# Designing a minibinder for the histidine loop of DnaJ

Let us begin with a histidine, sitting in a loop at the end of a helix with a proline and an aspartate right behind it. These three residues form the signature motif through which DnaJ proteins stimulate their Hsp70 partners. Our target was chaperone protein DnaJ from asterids, possibly just one domain of it, and our binder was a helical miniprotein of 73 residues.

The target sequence: MGVDYYKILQVDRSAKDDDLKKAYRKLAMKWHPDKNPNNKKEAEAKFKQISEAYDVLSDPQRGRFMISSARKV

The starting binder: SIREQLREVAASSPRGPRYPRYDRVALLVGDPDFTREDRFSLGIASLRLIRAEDGPSPAIDRLIRVLEEARAQ

Co-folded model of the target and the binder:
């Protein structure tokens, strides 16, 4: 059982690079620490979480949780 | 210039130049849908996450300072 990065970015498991990019941009704007001055701690935590999800899913080598457990190529 | 400095930091990354964290920074800084201030603020937040993960370096610190100065203008 691992972290579901697709769920974190709120995208389908079939999401492509463009879909991941759009989802990350939307969430980054929402949880931008400087735009959430009254909730900086939560915004920073969310920003870290979505940033890690994007990093993993956008890199085939690091995206081992995206496809690798189901299909080893 | 900012893109060049991102490439420089990515090339010296201990995880290699194809590690997508720097692509994430470029995505935010270069997004035409954000205001100029938002692009720089999001880029700074993303670089700070990388610095927290990899440790400080002159290249990352310099790039953060460049973005902070650009945002202030």
């Amino acid at each position: 059982m691992g972290v579901d990065y697709y769920k974190i970015l709120q995208v389908d498991r079939s999401a492509k690079d463009d879909d991941l990019k759009k989802a990350y941009r939307k969430l980054a704007m929402k949880w931008h620490p400087d735009k959430n001055p009254n909730n900086k701690k939560e915004a920073e935590a969310k920003f870290k979480q979505i940033s890690e999800a994007y990093d993993v899913l956008s890199d085939p080598q690091r995206g081992r949780f995206m496809i690798s457990s189901a299909r080893k190529v | 210039s900012i893109r060049e400095q991102l490439r420089e930091v990515a090339a010296s990354s201990p995880r290699g130049p194809r590690y997508p964290r720097y692509d994430r920074v470029a995505l935010l800084v270069g997004d035409p849908d954000f205001t100029r201030e938002d692009r720089f603020s999001l880029g700074i937040a993303s670089l700070r996450l990388i610095r927290a993960e990899d440790g400080p370096s002159p290249a990352i610190d310099r790039l953060i300072r460049v973005l902070e100065e650009a945002r202030a203008q």

Every complex we will look at was a computer model, and every binding outcome was a prediction drawn from such models, with nothing measured. In each trial, a script mutated the running best, and the variant was compared with that parent.

## The binder's second helix

We start with L27D. The binder's Leu27, in its second helix, lay against Lys21, Arg25 and Tyr54 of the target. The mutation was predicted to be neutral, so the starting design stayed in place.

Asp27 made no lasting contact, and the binder shifted. Its Arg24 let go of the target's Tyr24 and Ser51, while its Asp31 found a salt bridge to Lys21 and its Asp33 came near the like-charged Asp18. The new bridge may have offset some of the losses.

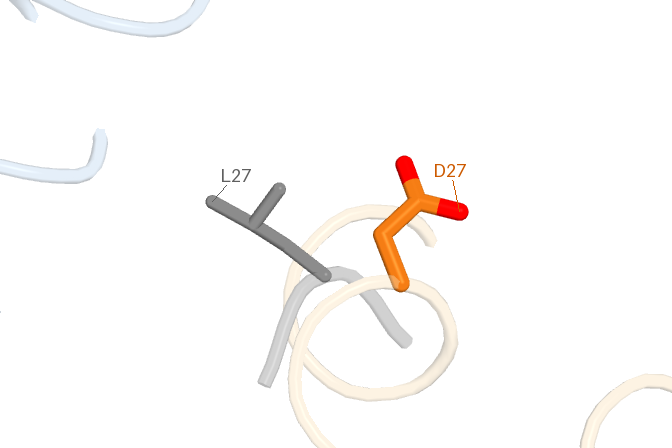
L27D, with the old binder laid onto the new pose, the old side chain in gray and the new in orange; target residues, blue in these close-ups, are too distant to appear here. Only one of the repeated predictions is pictured each time, with dashes for its possible hydrogen bonds; the discussion ignores those that don't recur across predictions.

Next came R24I+L49H. The binder's Arg24 rested on the target's Tyr24, Ser51, Tyr54 and Asp55, with a hydrogen bond to the Ser51 backbone and a salt bridge to Asp55. Leu49, in the third helix, touched the target's Phe47 and Lys48. The modelled interaction got weaker, and the pair was dropped.

No reliable pose emerged. Isoleucine lacks arginine's reach and charge, and histidine is a more polar neighbor for a phenylalanine than leucine is, so either mutation could have been responsible.

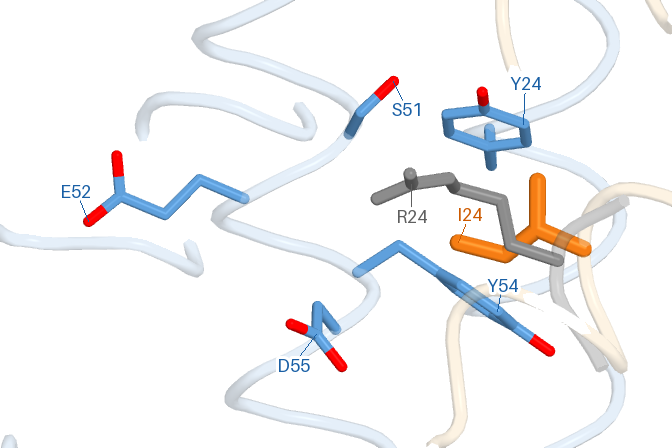
R24I, shown with the target's Tyr24, Ser51, Glu52, Tyr54 and Asp55.

Y19F removed a hydroxyl from the binder's Tyr19, which leaned on the target's Arg62. The predicted effect was positive, and this variant became the running best.

Why? The contacts did not tell us. Phe19 had no steady partner, the binder's Arg24 lost its hydrogen bond to Ser51, and its Leu27 and Ser41 came away from Tyr54 and His32, respectively. Its Glu53 even approached the like-charged Asp55.

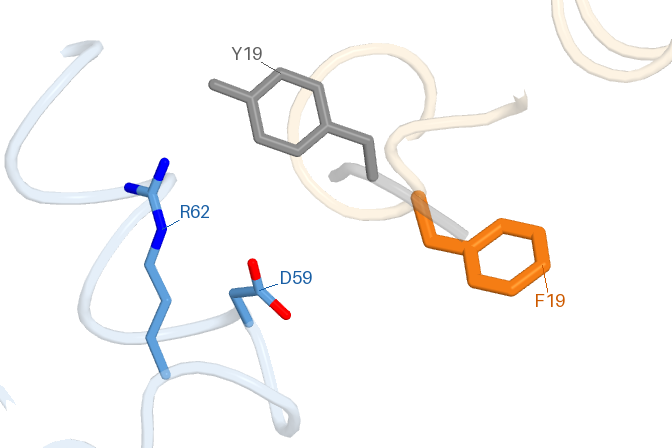
Y19F, shown with the target's Asp59 and Arg62.

## Around Met29 and His32, and out to the periphery

Now to the third helix, and D38W. The binder's Asp38 touched the target's Met29 and His32 and formed a salt bridge with Lys35. This mutation was predicted to be strongly deleterious and was not kept.

The variant could not be placed on the target with confidence. Perhaps this particular binder could not both give up the salt bridge and accommodate a bulky ring.

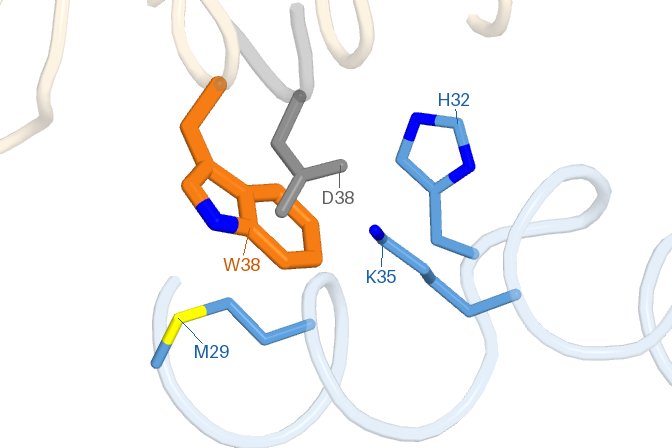
D38W, shown with the target's Met29, His32 and Lys35.

A11R took us to the first helix, where the binder's Ala11 had no regular contact with the target. The modelled interaction was essentially unchanged, and the running best stayed as it was. Arg11 found no partner either, so the added charge presumably had nothing to act on.

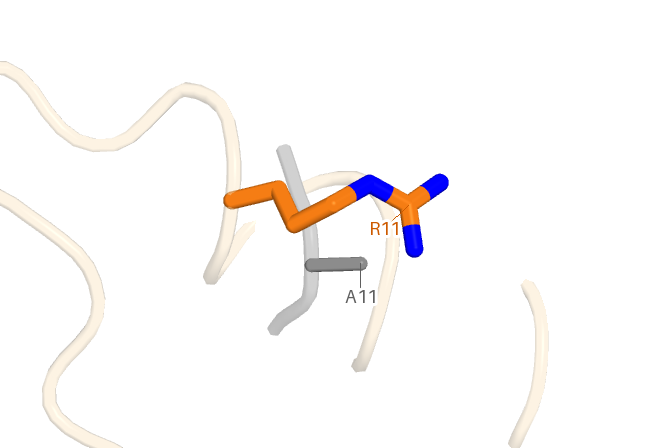
A11R, with no target residue near enough to be drawn.

The next trial was D23Y+D38W. The binder's Asp23, in the second helix, had no stable target contact, while Asp38 still met Met29, His32 and Lys35. The predicted effect was negative, and neither mutation was carried forward.

This time there was a pose to inspect. Trp38 lay against all of aspartate's former neighbors, and Tyr23 just grazed the target's Asp55. But the binder had moved: its Arg21 and Tyr22 engaged Glu52, while its Pro20 left Asp59 and its Arg24 left Tyr24 and Ser51. Room for the tryptophan may have come at the second helix's expense.

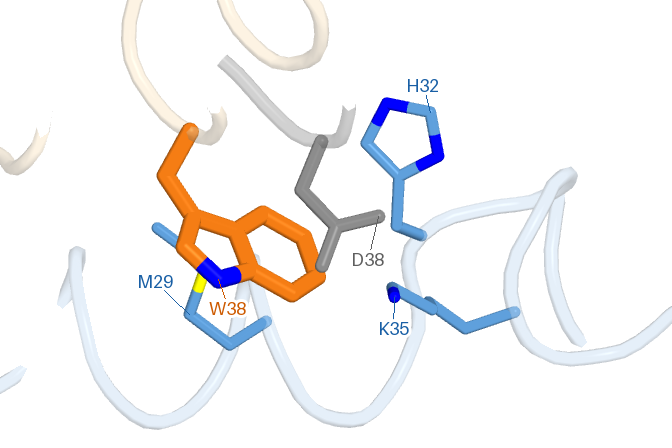
D38W, shown with the target's Met29, His32 and Lys35.

Then came F34L, in the loop between the binder's second and third helices, where Phe34 covered the target's Arg25 and Met29. It was predicted to be neutral and was not adopted.

Leu34 held on to Met29 alone. The binder's Asp33 lost its salt bridge to Arg25, but its Glu53 no longer sat near Asp55, so these changes may have cancelled out. The aromatic ring appeared dispensable.

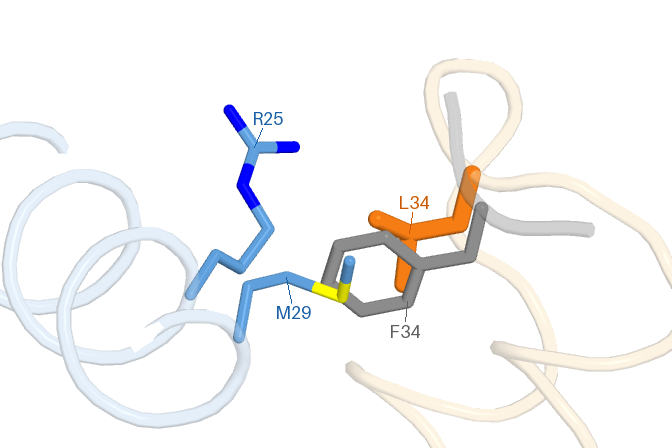
F34L, shown with the target's Arg25 and Met29.

F19Y+F34L+D38W combined mutations at familiar binder positions. Phe19 had no steady contact, Phe34 lay on the target's Arg25 and Met29, and Asp38 met Met29, His32 and Lys35. The modelled interaction got stronger, giving us a new running best with all three.

Leu34 touched both Arg25 and Met29, Trp38 spread over Met29, His32 and Lys35, and the restored Tyr19 stayed free. The binder's Ser41 gained packing and a backbone hydrogen bond with His32. Its Leu42 traded Phe47 for Ala28, and its Leu27 lost Arg25.

Notice that tryptophan had fared badly twice beside Phe34. Since positions 34 and 38 both faced Met29, the smaller leucine may have made room for it. That is an inference, because position 19 changed too, and no one mutation can take the credit.

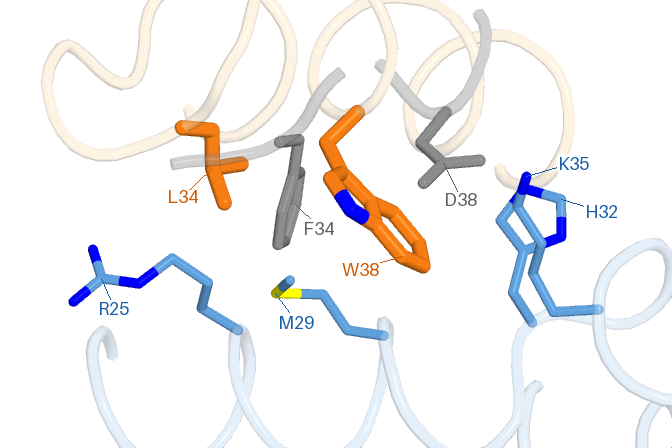
D38W and F34L, shown with the target's Arg25, Met29, His32 and Lys35.

## Between the tyrosines and the histidine loop

L27M brought us back to the binder's Leu27, which now touched the target's Lys21 and Tyr54. The mutation was predicted to be beneficial, and it joined the running best.

Met27 kept those neighbors and also reached the target's Tyr24, although the binder's Ser41 stopped packing against His32. A longer, unbranched, flexible side chain probably fitted the two aromatic rings more closely. Since aspartate had been neutral here in the starting design, this looked like a place where good packing helped without being essential.

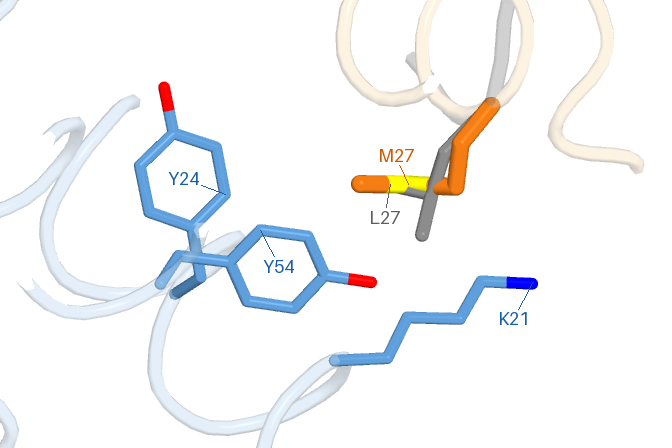
L27M, shown with the target's Lys21, Tyr24 and Tyr54.

W38E put an acid in place of the binder's Trp38, which covered the target's Met29, His32 and Lys35. The modelled interaction weakened, so tryptophan stayed.

Glu38 touched only Met29 and formed no salt bridge with Lys35. The binder's Ala45 also lost His32, and new links from its Asp31 to Lys21 and its Ser41 to His32 apparently did not compensate. With Leu34 nearby, a broad ring seemed to suit this surface better than a carboxylate.

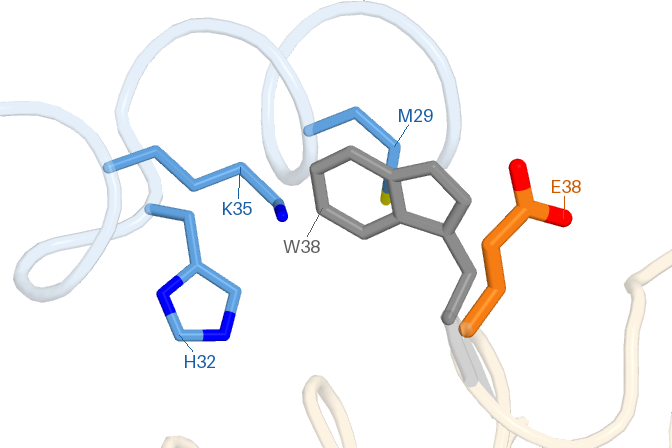
W38E, shown with the target's Met29, His32 and Lys35.

In D31E+L34G+L49H, the binder's Asp31 had been salt-bridged to the target's Arg25, Leu34 had rested on Arg25 and Met29, and Leu49 on Phe47 and Lys48. The predicted effect was strongly negative, and the variant was discarded.

There was no trustworthy pose. Glycine removes a side chain and can loosen a loop, glutamate moves the charge outward, and histidine makes a nonpolar contact more polar. Any of these might have contributed.

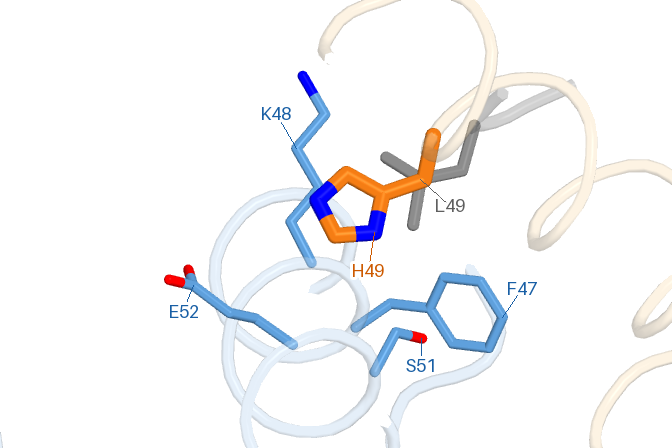
L49H, shown with the target's Phe47, Lys48, Ser51 and Glu52.

Q5M+D23Y changed the binder's Gln5, in the first helix, and Asp23, in the second, neither of which held a target contact. Together they were predicted to be beneficial, and both entered the running best.

Neither new residue settled on the target, and the binder's Leu34 lost Met29, so the contacts left this gain unexplained. An effect on the binder's own fold was conceivable.

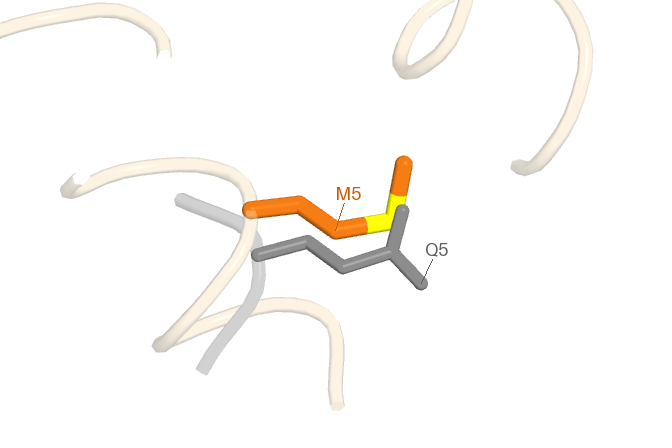
Q5M, with no target residue within drawing range.

Next was R24Y+W38A. The binder's Arg24 lay across the target's Tyr24, Ser51 and Tyr54 and paired with Asp55, while Trp38 covered Met29, His32 and Lys35. The modelled interaction got much weaker, and the running best was retained.

No dependable pose was found. Tyrosine cannot form the salt bridge, and alanine offers little of tryptophan's surface. Both ends of the interface probably suffered, though we cannot divide the cost.

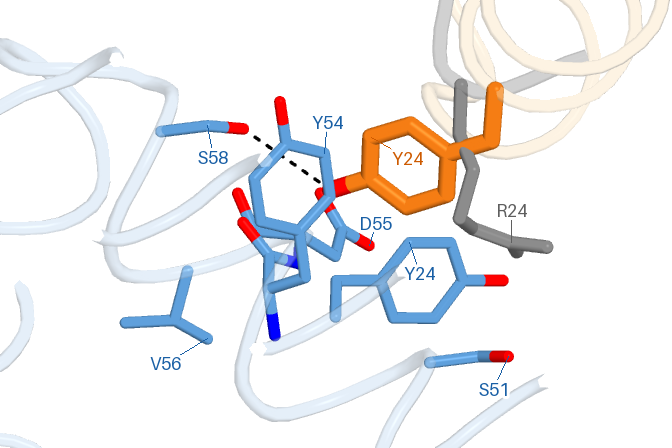
R24Y, shown with the target's Tyr24, Ser51, Tyr54, Asp55, Val56 and Ser58.

R21Y+M27R+W38H altered the binder's Arg21, which only brushed the target's Asp55, along with Met27, on Lys21, Tyr24 and Tyr54, and Trp38, on Met29, His32 and Lys35. The combination was predicted to be severely deleterious and was set aside.

Again the binder had no well-defined placement. Arginine at position 27 would bring positive charge toward Lys21, and histidine at 38 would cover less than tryptophan, but neither explanation was tested alone.

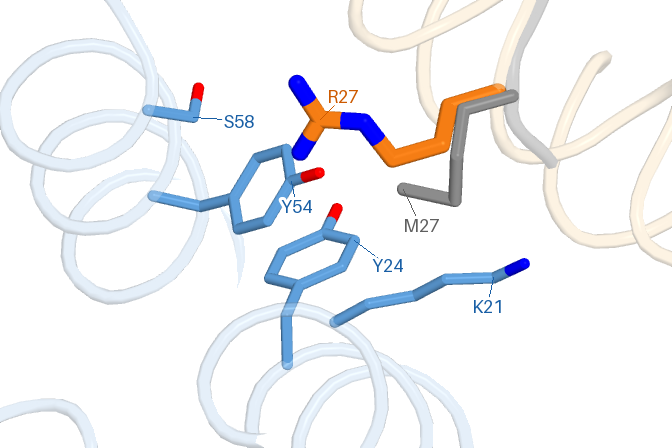
M27R, with the variant laid onto the earlier design's pose, shown with the target's Lys21, Tyr24, Tyr54 and Ser58.

## The target's Asp34

R48E reversed the charge of the binder's Arg48, a third-helix residue that formed a salt bridge with the target's Asp34. The predicted effect was negative, so arginine remained.

Glu48 made no steady contact. The simplest reading is that an attraction was lost, and that one carboxylate had no reason to approach another.

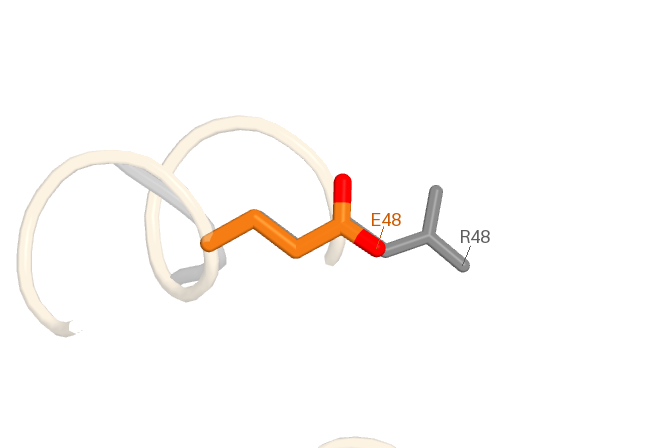
R48E, with the old binder laid onto the new pose and no target residue close enough to be drawn.

S41R enlarged the binder's Ser41, which shared a backbone hydrogen bond with the target's His32. The modelled interaction became far weaker, and serine was kept.

The contacts alone hardly explained so large a drop. Arg41 preserved the hydrogen bond, packed against His32 and bridged to Asp34, as did the binder's Arg71. However, its Arg48 lost Asp34 and its Ala45 lost His32. The long side chain may have crowded the loop and displaced better-placed partners.

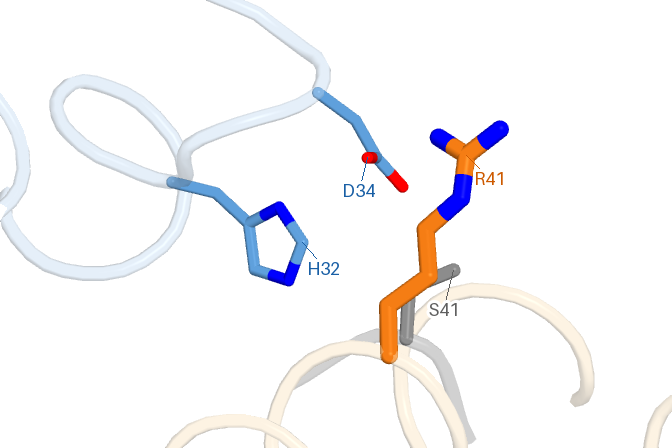
S41R, shown with the target's His32 and Asp34.

## What this target wants

The best design overall was the one reached with Q5M+D23Y. Relative to the start it carried Q5M+D23Y+L27M+F34L+D38W, with position 19 back at tyrosine. Its modelled interaction was far stronger, and its interface was predicted with confidence.

The final binder: SIREMLREVAASSPRGPRYPRYYRVAMLVGDPDLTREWRFSLGIASLRLIRAEDGPSPAIDRLIRVLEEARAQ

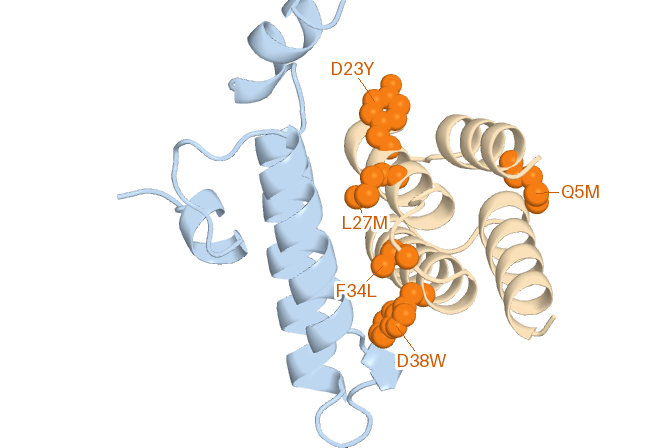
The whole final complex, with the target in pale blue, the binder in pale orange and the side chains that differ from the start as orange spheres.

So what did the predictions favor? On the target's Tyr24 and Tyr54, they favored long side chains from the binder's second helix: methionine at 27, and arginine at 24, which also paired with Asp55. Pro20 and Leu28 completed that face. The binder's loop met the target's Lys21 and Arg25 with acids at 31 and 33, and laid Leu34 against Arg25.

Around His32, they favored tryptophan at binder position 38, though only in designs that also had leucine at 34. Along the same helix they favored a small serine at 41 and a positive charge at 48 for the target's Asp34, while nonpolar Leu42, Ala45 and Leu49 covered Ala28, His32 and Phe47.

The clearest things to avoid were arginine at 41, glutamate at 48 or in place of Trp38, and tryptophan at 38 alongside Phe34. Replacing Arg24 or Leu49 also looked risky, although those changes were only ever tried with others. And an extra salt bridge was no guarantee of stronger predicted binding when it came at the cost of contacts already in place.